Engineer: A histidine sits on a loop in this site, with a helical histidine and an arginine nearby. The target is the mannitol-specific phosphotransferase enzyme IIA component: MRSVAEGAAGLLTPEAIRLDARASGRDHAIRVCGQVLVDAGAVEPAYIDAMLERERSISTYLGEGVAIPHGTSVGRDLIHRDALAFVRFPDGADWDGNPVTVCIAIAARGDGHMAILAELAQVLMDPDRARALREASDPGQVLALLEPETEEEPTENREEQGHTV

The starting design is a 65-residue minibinder: MLTPEEILDKFKEMFEENAGVDLDDDIDPEFLKSPKTRILYRVLKILDYDLKEYKKEEKEKEEKQ

Modelled complex:
């Protein structure tokens, strides 16, 4: 694997996409997400504990119903390969008073998780793509939404493009 | 390929352009008006924390050699 610039979709398989999960709260949701990574063979079970510990520092809640749980720095030794899990909680999981309906869990060895986080943030900041992720009806729709796009960031396209709305 | 530091700098610039304020002090994200800007703020906090922890672990590994 040469570059995470090929997209987060390359780290996510259909087996790691769960569209109708349930969790009673934050820690339960993190365990559900981590178990998906374990079941995919991407991480050791102890990585779930690293994810729980990481959340206790700077929370991985991004706002707008989304969290990106991942493990501590030292927990990277428990990762067998870079991978994502996409887990949706339609009833919401209480993240310290904030309902979370979409979790994208990250297992990344080395410093590659920063590029993955950056790419996911760009998708989530686009309101149409974020809504589509919340509403996806099958794993293929999730994967398509995580494909890299030619968005405005690369062009610095700040022109008065009101006519394209 | 961007380094982790370059990624953080790029997101800081994006935040400041979208928020119209500098990323300093403890901004209460509820004062940020748009969902995009609030997500940018939280991403920046996560990236900064993770980068510091990554560097600390790498320094410890080098010192143990």
């Amino acid at each position: 694997m040469r570059s995470v610039a090929e997209g987060a979709a390359g780290l996510l398989t259909p087996e790691a996409i769960r569209l109708d999960a349930r969790a009673s709260g934050r820690d339960h949701a993190i365990r559900v997400c981590g178990q998906v990574l374990v079941d995919a063979g991407a991480v050791e079970p102890a990585y779930i504990d690293a994810m729980l510990e990481r959340e206790r520092s700077i929370s991985t809640y991004l706002g707008e119903g989304v969290a990106i749980p991942h493990g501590t720095s030292v927990g990277r030794d428990l990762i067998h390969r870079d991978a994502l899990a996409f887990v949706r909680f339609p009833d919401g999981a209480d993240w310290d008073g904030n309902p979370v309906t979409v979790c994208i869990a990250i297992a990344a060895r080395g410093d590659g998780h920063m590029a993955i986080l950056a790419e996911l943030a760009q998708v989530l900041m686009d309101p149409d793509r974020a809504r589509a992720l919340r509403e996806a009806s099958d794993p293929g729709q999730v994967l398509a939404l995580l494909e890299p796009e030619t968005e405005e960031e690369p062009t610095e396209n700040r022109e008065e493009q009101g006519h394209t709305v | 390929m961007l380094t982790p530091e370059e990624i953080l700098d790029k997101f800081k610039e994006m935040f400041e352009e979208n928020a119209g304020v500098d990323l300093d002090d403890d901004i209460d994200p509820e004062f940020l008006k748009s969902p995009k800007t609030r997500i940018l703020y939280r991403v920046l906090k996560i990236l900064d924390y993770d980068l510091k922890e990554y560097k600390k672990e790498e320094k410890e590994k080098e010192e143990k050699q």

How do they meet?

Analyst: The binder's second helix runs across the site, and its first adds contacts alongside. All structures and binding outcomes here are computed rather than measured.

Engineer: Is the L40K, E57D variant predicted to bind more tightly than the start, our first working design?

Analyst: No, less tightly, by prediction. Binder Glu57 hydrogen-bonds to target Ser73 and forms a salt bridge with Arg76, while the shorter Asp only grazes Ser73 and Val74. Binder Lys40 still touches target Met125 but brings charge to a nonpolar contact. Either substitution could be responsible.

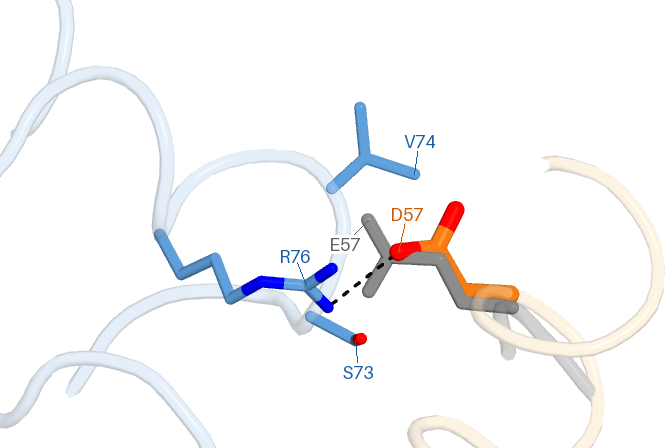
E57D near target Ser73, Val74 and Arg76, with the old side chain gray, the new one orange and the target's residues blue. Each close-up shows one of several predicted models, with close polar atoms joined by dashes; the description keeps to bonds found in a majority of the models.

Engineer: What consequence do P4A, L40K and E53D have?

Analyst: Predicted binding becomes weaker. In the first helix, Ala4 keeps target Met114 but loses Asp111, while binder Asp53 still hydrogen-bonds to target Ser73. L40K appears in both setbacks, which makes it a suspect, though it is never tested alone.

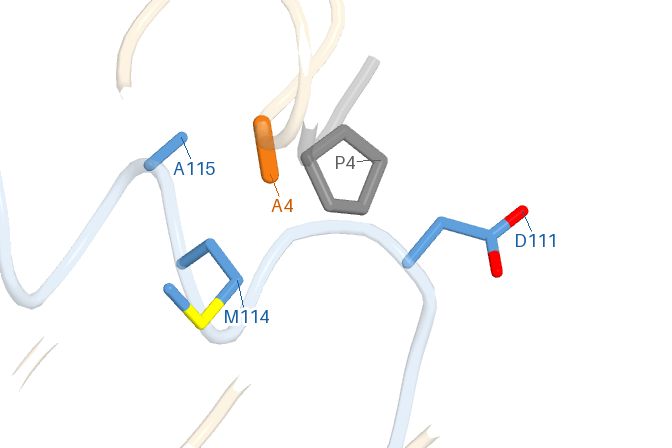
P4A near target Asp111, Met114 and Ala115.

Engineer: Are I39L, D50M and E53K an upgrade or a downgrade?

Analyst: Neither; a sideways move in the predictions. Binder Asp50 forms a salt bridge with target Arg54 and hydrogen bonds with His70 and His113. Met gives these up but lies against those histidines, Met114 and Leu117, which may compensate. Binder Leu39 shifts to target Leu124, and Lys53 lets go of target Ser73.

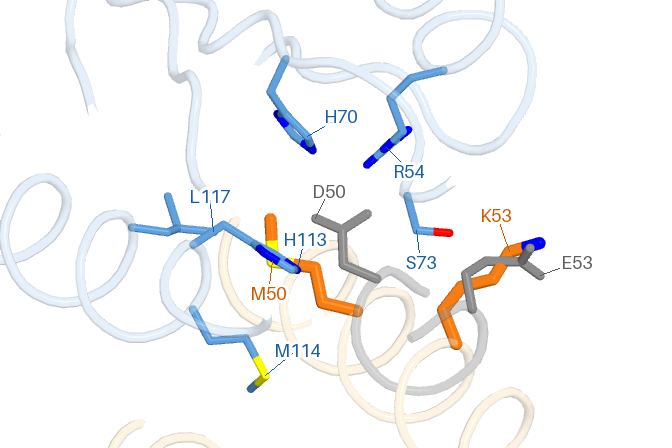
D50M and E53K near target Arg54, His70, Ser73 and His113.

Engineer: Would K36M, Y49V and Y54M be expected to raise or lower binding?

Analyst: Neither; predicted binding stays about the same. Binder Met36 keeps target Met125. Val49 loses the hydrogen bond to target Ser57 but still meets Arg54 and Ile58, and binder Met54 retains only target Asp111. Neither tyrosine seems indispensable.

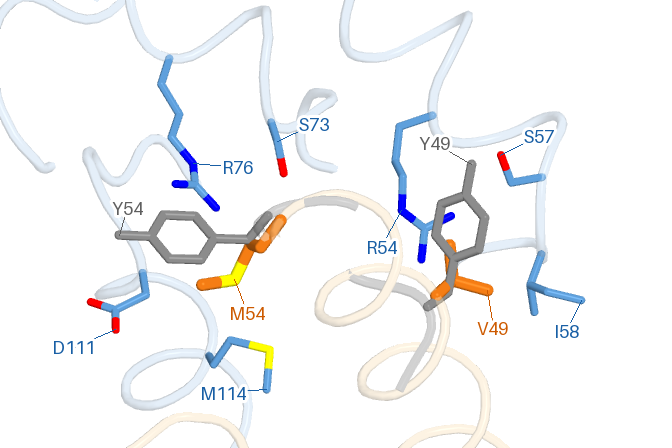
Y49V and Y54M near target Arg54, Ser57, Ile58 and Asp111.

Engineer: Choose a label for L40I with K61R: beneficial, detrimental or neutral.

Analyst: Beneficial, as modelled, and this becomes the working design. Binder Lys61 has no lasting contact, whereas Arg forms a salt bridge with target Asp77, despite the like charge of Arg76 nearby. Binder Glu58 takes over from Glu57 in pairing with that arginine, and Ile40 stays on target Met125. The new charge pairing plausibly helps, but the substitutions share the credit.

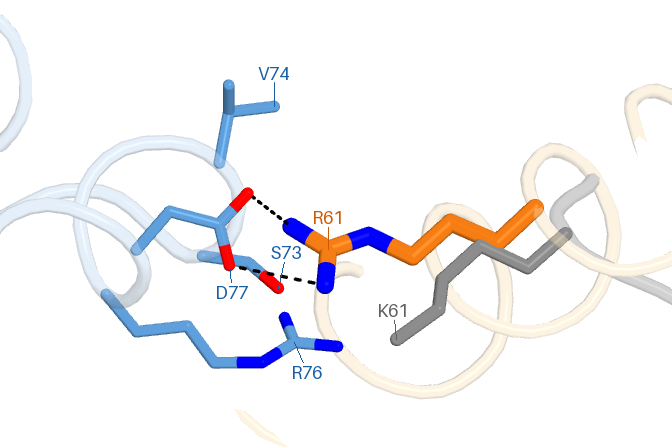
K61R near target Arg76 and Asp77.

Engineer: Explain what P4I, I46Y and Y49E do to predicted binding.

Analyst: They greatly impair predicted binding. Binder Ile46 rests on target Thr60, Ile68 and Leu117. Tyr reaches further, hydrogen-bonding to the target backbone at Ser59 and Tyr61, but binder Val43 and Arg38 lose contacts, suggesting that the ring displaces the helix. Binder Glu49 keeps only target Ile58, and Ile4 only target Met114.

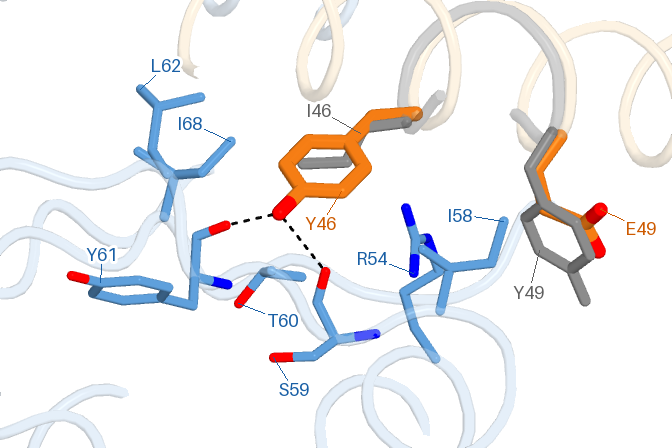
I46Y and Y49E near target Ile58, Ser59, Thr60, Tyr61 and Ile68.

Engineer: Is the P35L, V43Y variant expected to bind more tightly than the working design?

Analyst: No, its predicted binding is far weaker. Binder Leu35 meets target Glu64, as Pro does. Tyr43 adds target Ile68 and Leu117 to valine's Leu62 and Ala121, but binder Arg42 and Leu51 lose contacts. This nonpolar patch may lack room for a ring, although losing the proline could also matter.

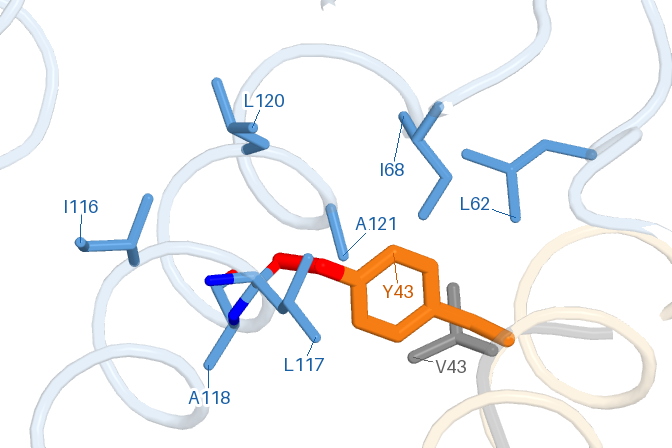
V43Y near target Leu62, Ile68, Leu117 and Ala121.

Engineer: What follows from E58D and R61Y?

Analyst: Modelled binding weakens. Binder Asp58 hardly reaches target Arg76, and the tyrosine finds no steady partner. The salt bridges to target Arg76 and Asp77 both go, suggesting that this edge rewards long, charged side chains.

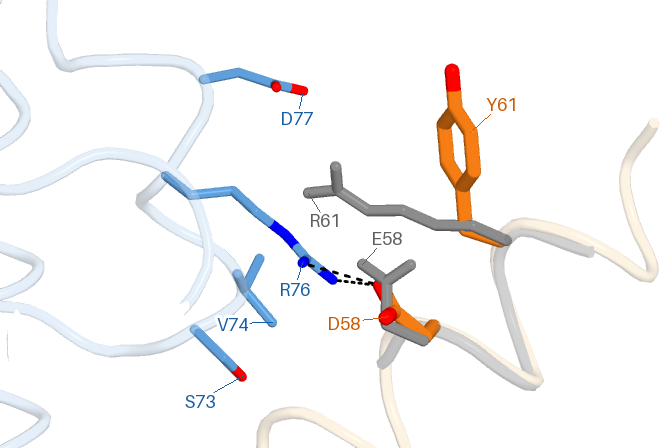
R61Y and E58D near target Arg76 and Asp77.

Engineer: Upgrade or downgrade for M14G with D50E?

Analyst: A large predicted downgrade. Binder Glu50 keeps its links to target Arg54 and His70 but loses the hydrogen bond to His113. Gly14 abandons target Met125 and may loosen the binder's first helix. Since Met was tolerated at position 50, that missing hydrogen bond is unlikely to explain everything.

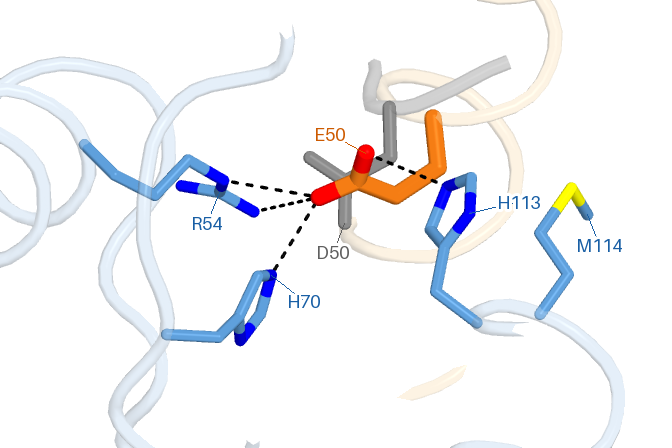
D50E near target Arg54, His70 and His113.

Engineer: Are K45R and E57M predicted to raise or lower binding?

Analyst: Neither, most likely. Binder Arg45 settles against target Ile58, which Lys only brushes. Binder Glu57 by now touches just target Val74, and Met adds Ser73 and Arg76. The extra contact brings no evident gain, and the acid seems optional here.

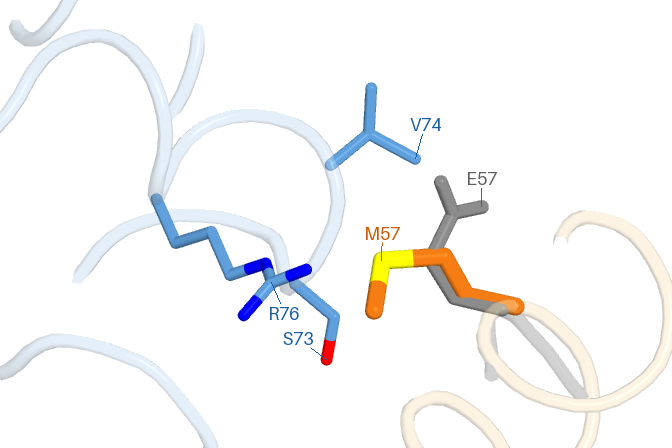
E57M near target Ser73, Val74 and Arg76.

Engineer: Which label suits F11P, R42H and E58A?

Analyst: Strongly detrimental, by prediction. Binder Phe11 covers target Ala118 and Ala121; proline scarcely touches Ala118 and probably disrupts the first helix. Binder His42 keeps target Leu62 but loses Tyr61. Ala58 drops the salt bridge to target Arg76, though binder Glu57 picks it up. The damage cannot be apportioned.

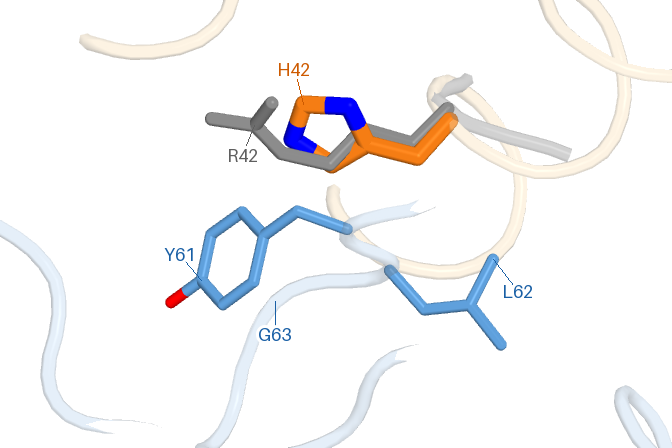
R42H near target Tyr61 and Leu62.

Engineer: What do D50P and R61W do?

Analyst: They sharply impair computed binding. Neither new residue holds a contact, so the links to target Arg54, His70, His113 and Asp77 disappear. Proline also lacks the backbone NH that a helix uses, so it may distort the binder's main contact surface.

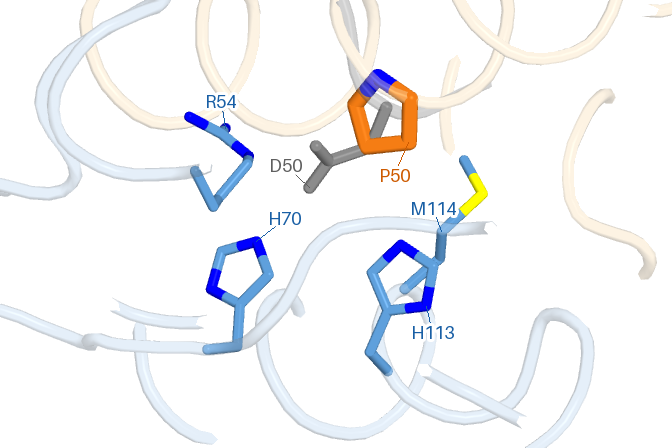
D50P near target Arg54, His70 and His113.

Engineer: Is modelled binding tighter with Y49V, L51G and E57P?

Analyst: No, it is expected to be much weaker. Binder Val49 again keeps target Arg54 and Ile58. Gly51 nearly loses target Met114, and Pro57 leaves target Val74. Y49V was tolerated earlier, so suspicion falls on putting glycine and proline into the binder's helix.

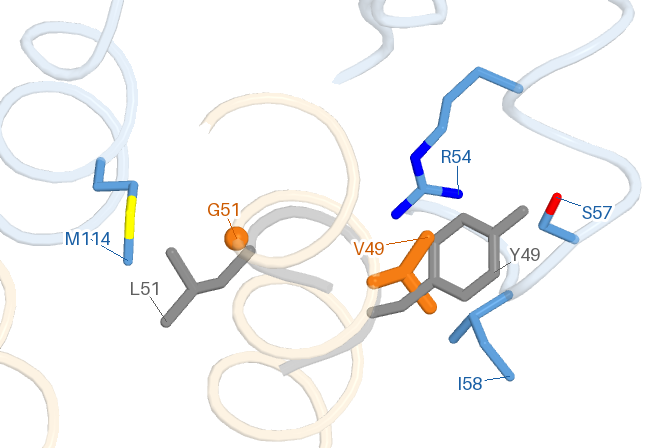
Y49V and L51G near target Arg54, Ser57, Ile58 and Met114.

Engineer: What is the consequence of V43A, K45R and Y49H?

Analyst: Essentially none for predicted binding. Binder Ala43 only skims the nonpolar patch, while Phe11 and Ile39 gain contacts nearby, perhaps compensating. Binder Arg45 meets target Ile58, and His49 keeps tyrosine's neighbours without its hydrogen bond. Position 43 seems to accept shrinking more readily than enlargement.

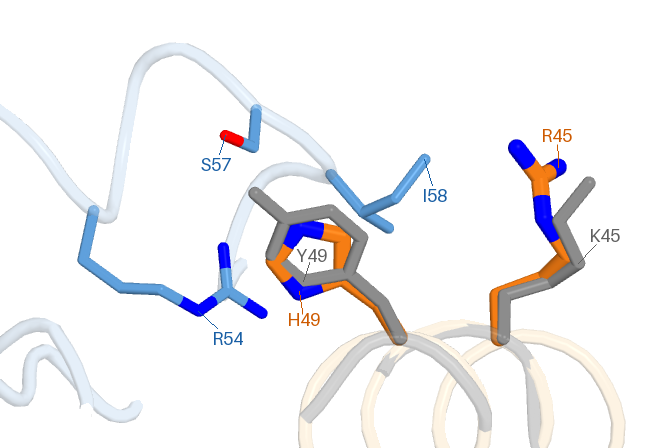
Y49H and K45R near target Arg54, Ser57 and Ile58.

Engineer: Are L8F, K33P and L44T an upgrade or a downgrade?

Analyst: A predicted upgrade, and the new working design. None of these positions holds a target contact before or after, and binder Ile39 even loses target Met125, so contacts do not explain it. Phe8 and Thr44 might alter packing within the binder, and Pro33 might stiffen its loop, but that is conjecture.

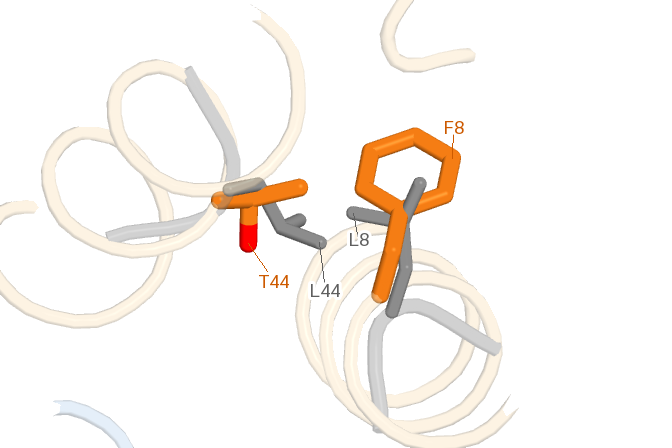
L8F and L44T, with no target residue close enough to be drawn.

Engineer: Would K36S, D50Y and Y54T be expected to raise or lower binding?

Analyst: They are predicted to lower it substantially. Binder Ser36 gains a hydrogen bond to the backbone of target Met125. Tyr50 touches target His113 and Met114 but lacks aspartate's polar bonds, and Thr54 loses target Arg76, Gly110 and Asp111. The salt bridges from binder Glu58 and Arg61 also vanish. A rigid ring may fit position 50 less easily than flexible Met, though the other substitutions could contribute.

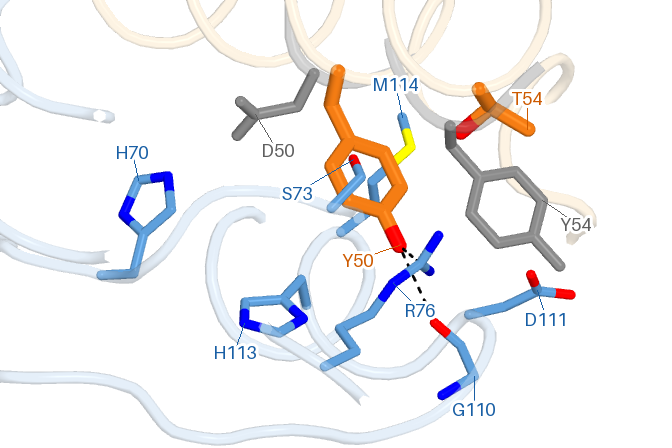
D50Y and Y54T near target His70, Arg76, Asp111 and His113.

Engineer: How would you label D22P with I46V?

Analyst: Neutral, as modelled. Binder position 22 is in a loop and has no target contact either way. Val46 keeps target Leu117 but loses Thr60 and Ile68, with little apparent cost. As at position 43, a smaller side chain seems easier to accommodate than a larger one.

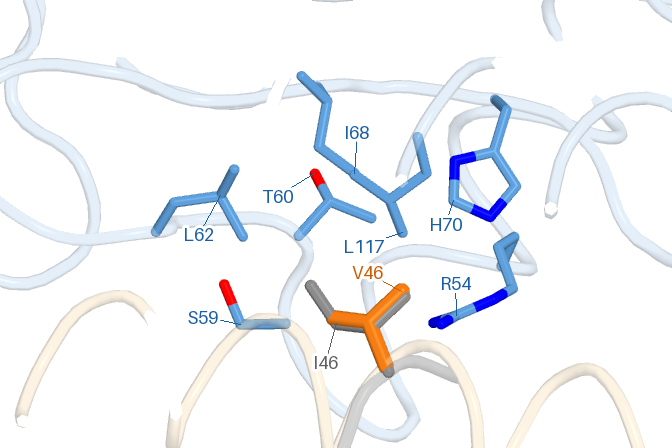
I46V near target Thr60, Ile68 and Leu117.

Engineer: Explain the effect of I39V and R61S.

Analyst: They impair predicted binding. Binder Val39 moves from target Glu64 to Leu124 and Met125. Ser61 cannot reach target Asp77, and binder Glu58 loses target Arg76 too. Every replacement of binder Arg61 accompanies a decline, which supports a role for it, though none comes alone.

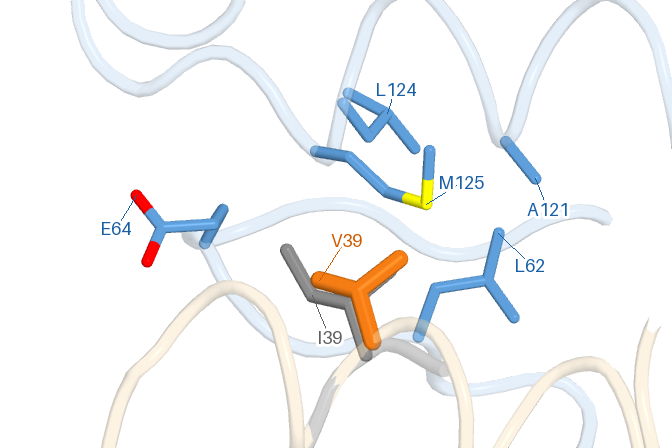
I39V near target Glu64, Leu124 and Met125.

Engineer: Which design comes out best?

Analyst: The one carrying L40I and K61R, followed by L8F, K33P and L44T. It is predicted to bind better than the start, with a confidently modelled interface: MLTPEEIFDKFKEMFEENAGVDLDDDIDPEFLPSPKTRIIYRVTKILDYDLKEYKKEEKEREEKQ

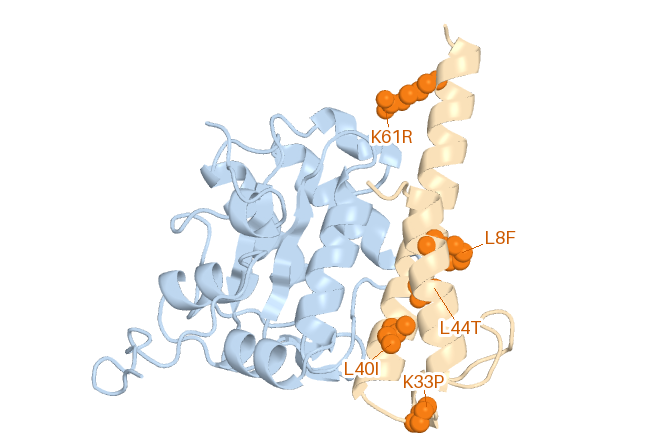
The whole final complex, with the target pale blue, the binder pale orange and side chains that differ from the start as orange spheres.

Engineer: So what does this target want from a binder?

Analyst: The predictions favor an unbroken helix with modest nonpolar side chains at binder positions 43, 46 and 47, over target Leu62, Ile68, Leu117 and Ala121. Binder Phe11 and Leu51 extend that surface, and Met14 and Ile40 cover target Met125. They favor Asp at binder position 50, facing target Arg54, His70 and His113, with Met a possible alternative. At the edge, they favor binder Glu58 and Arg61 opposite target Arg76 and Asp77.

Binder position 49 tolerates Val or His, and positions 54 and 57 tolerate Met. The predictions argue against tyrosine at 43, 46 or 50, lysine at 40, shortened acids at 57 or 58, and new glycines or prolines within the helices. Since the substitutions all come in groups, each preference remains an inference.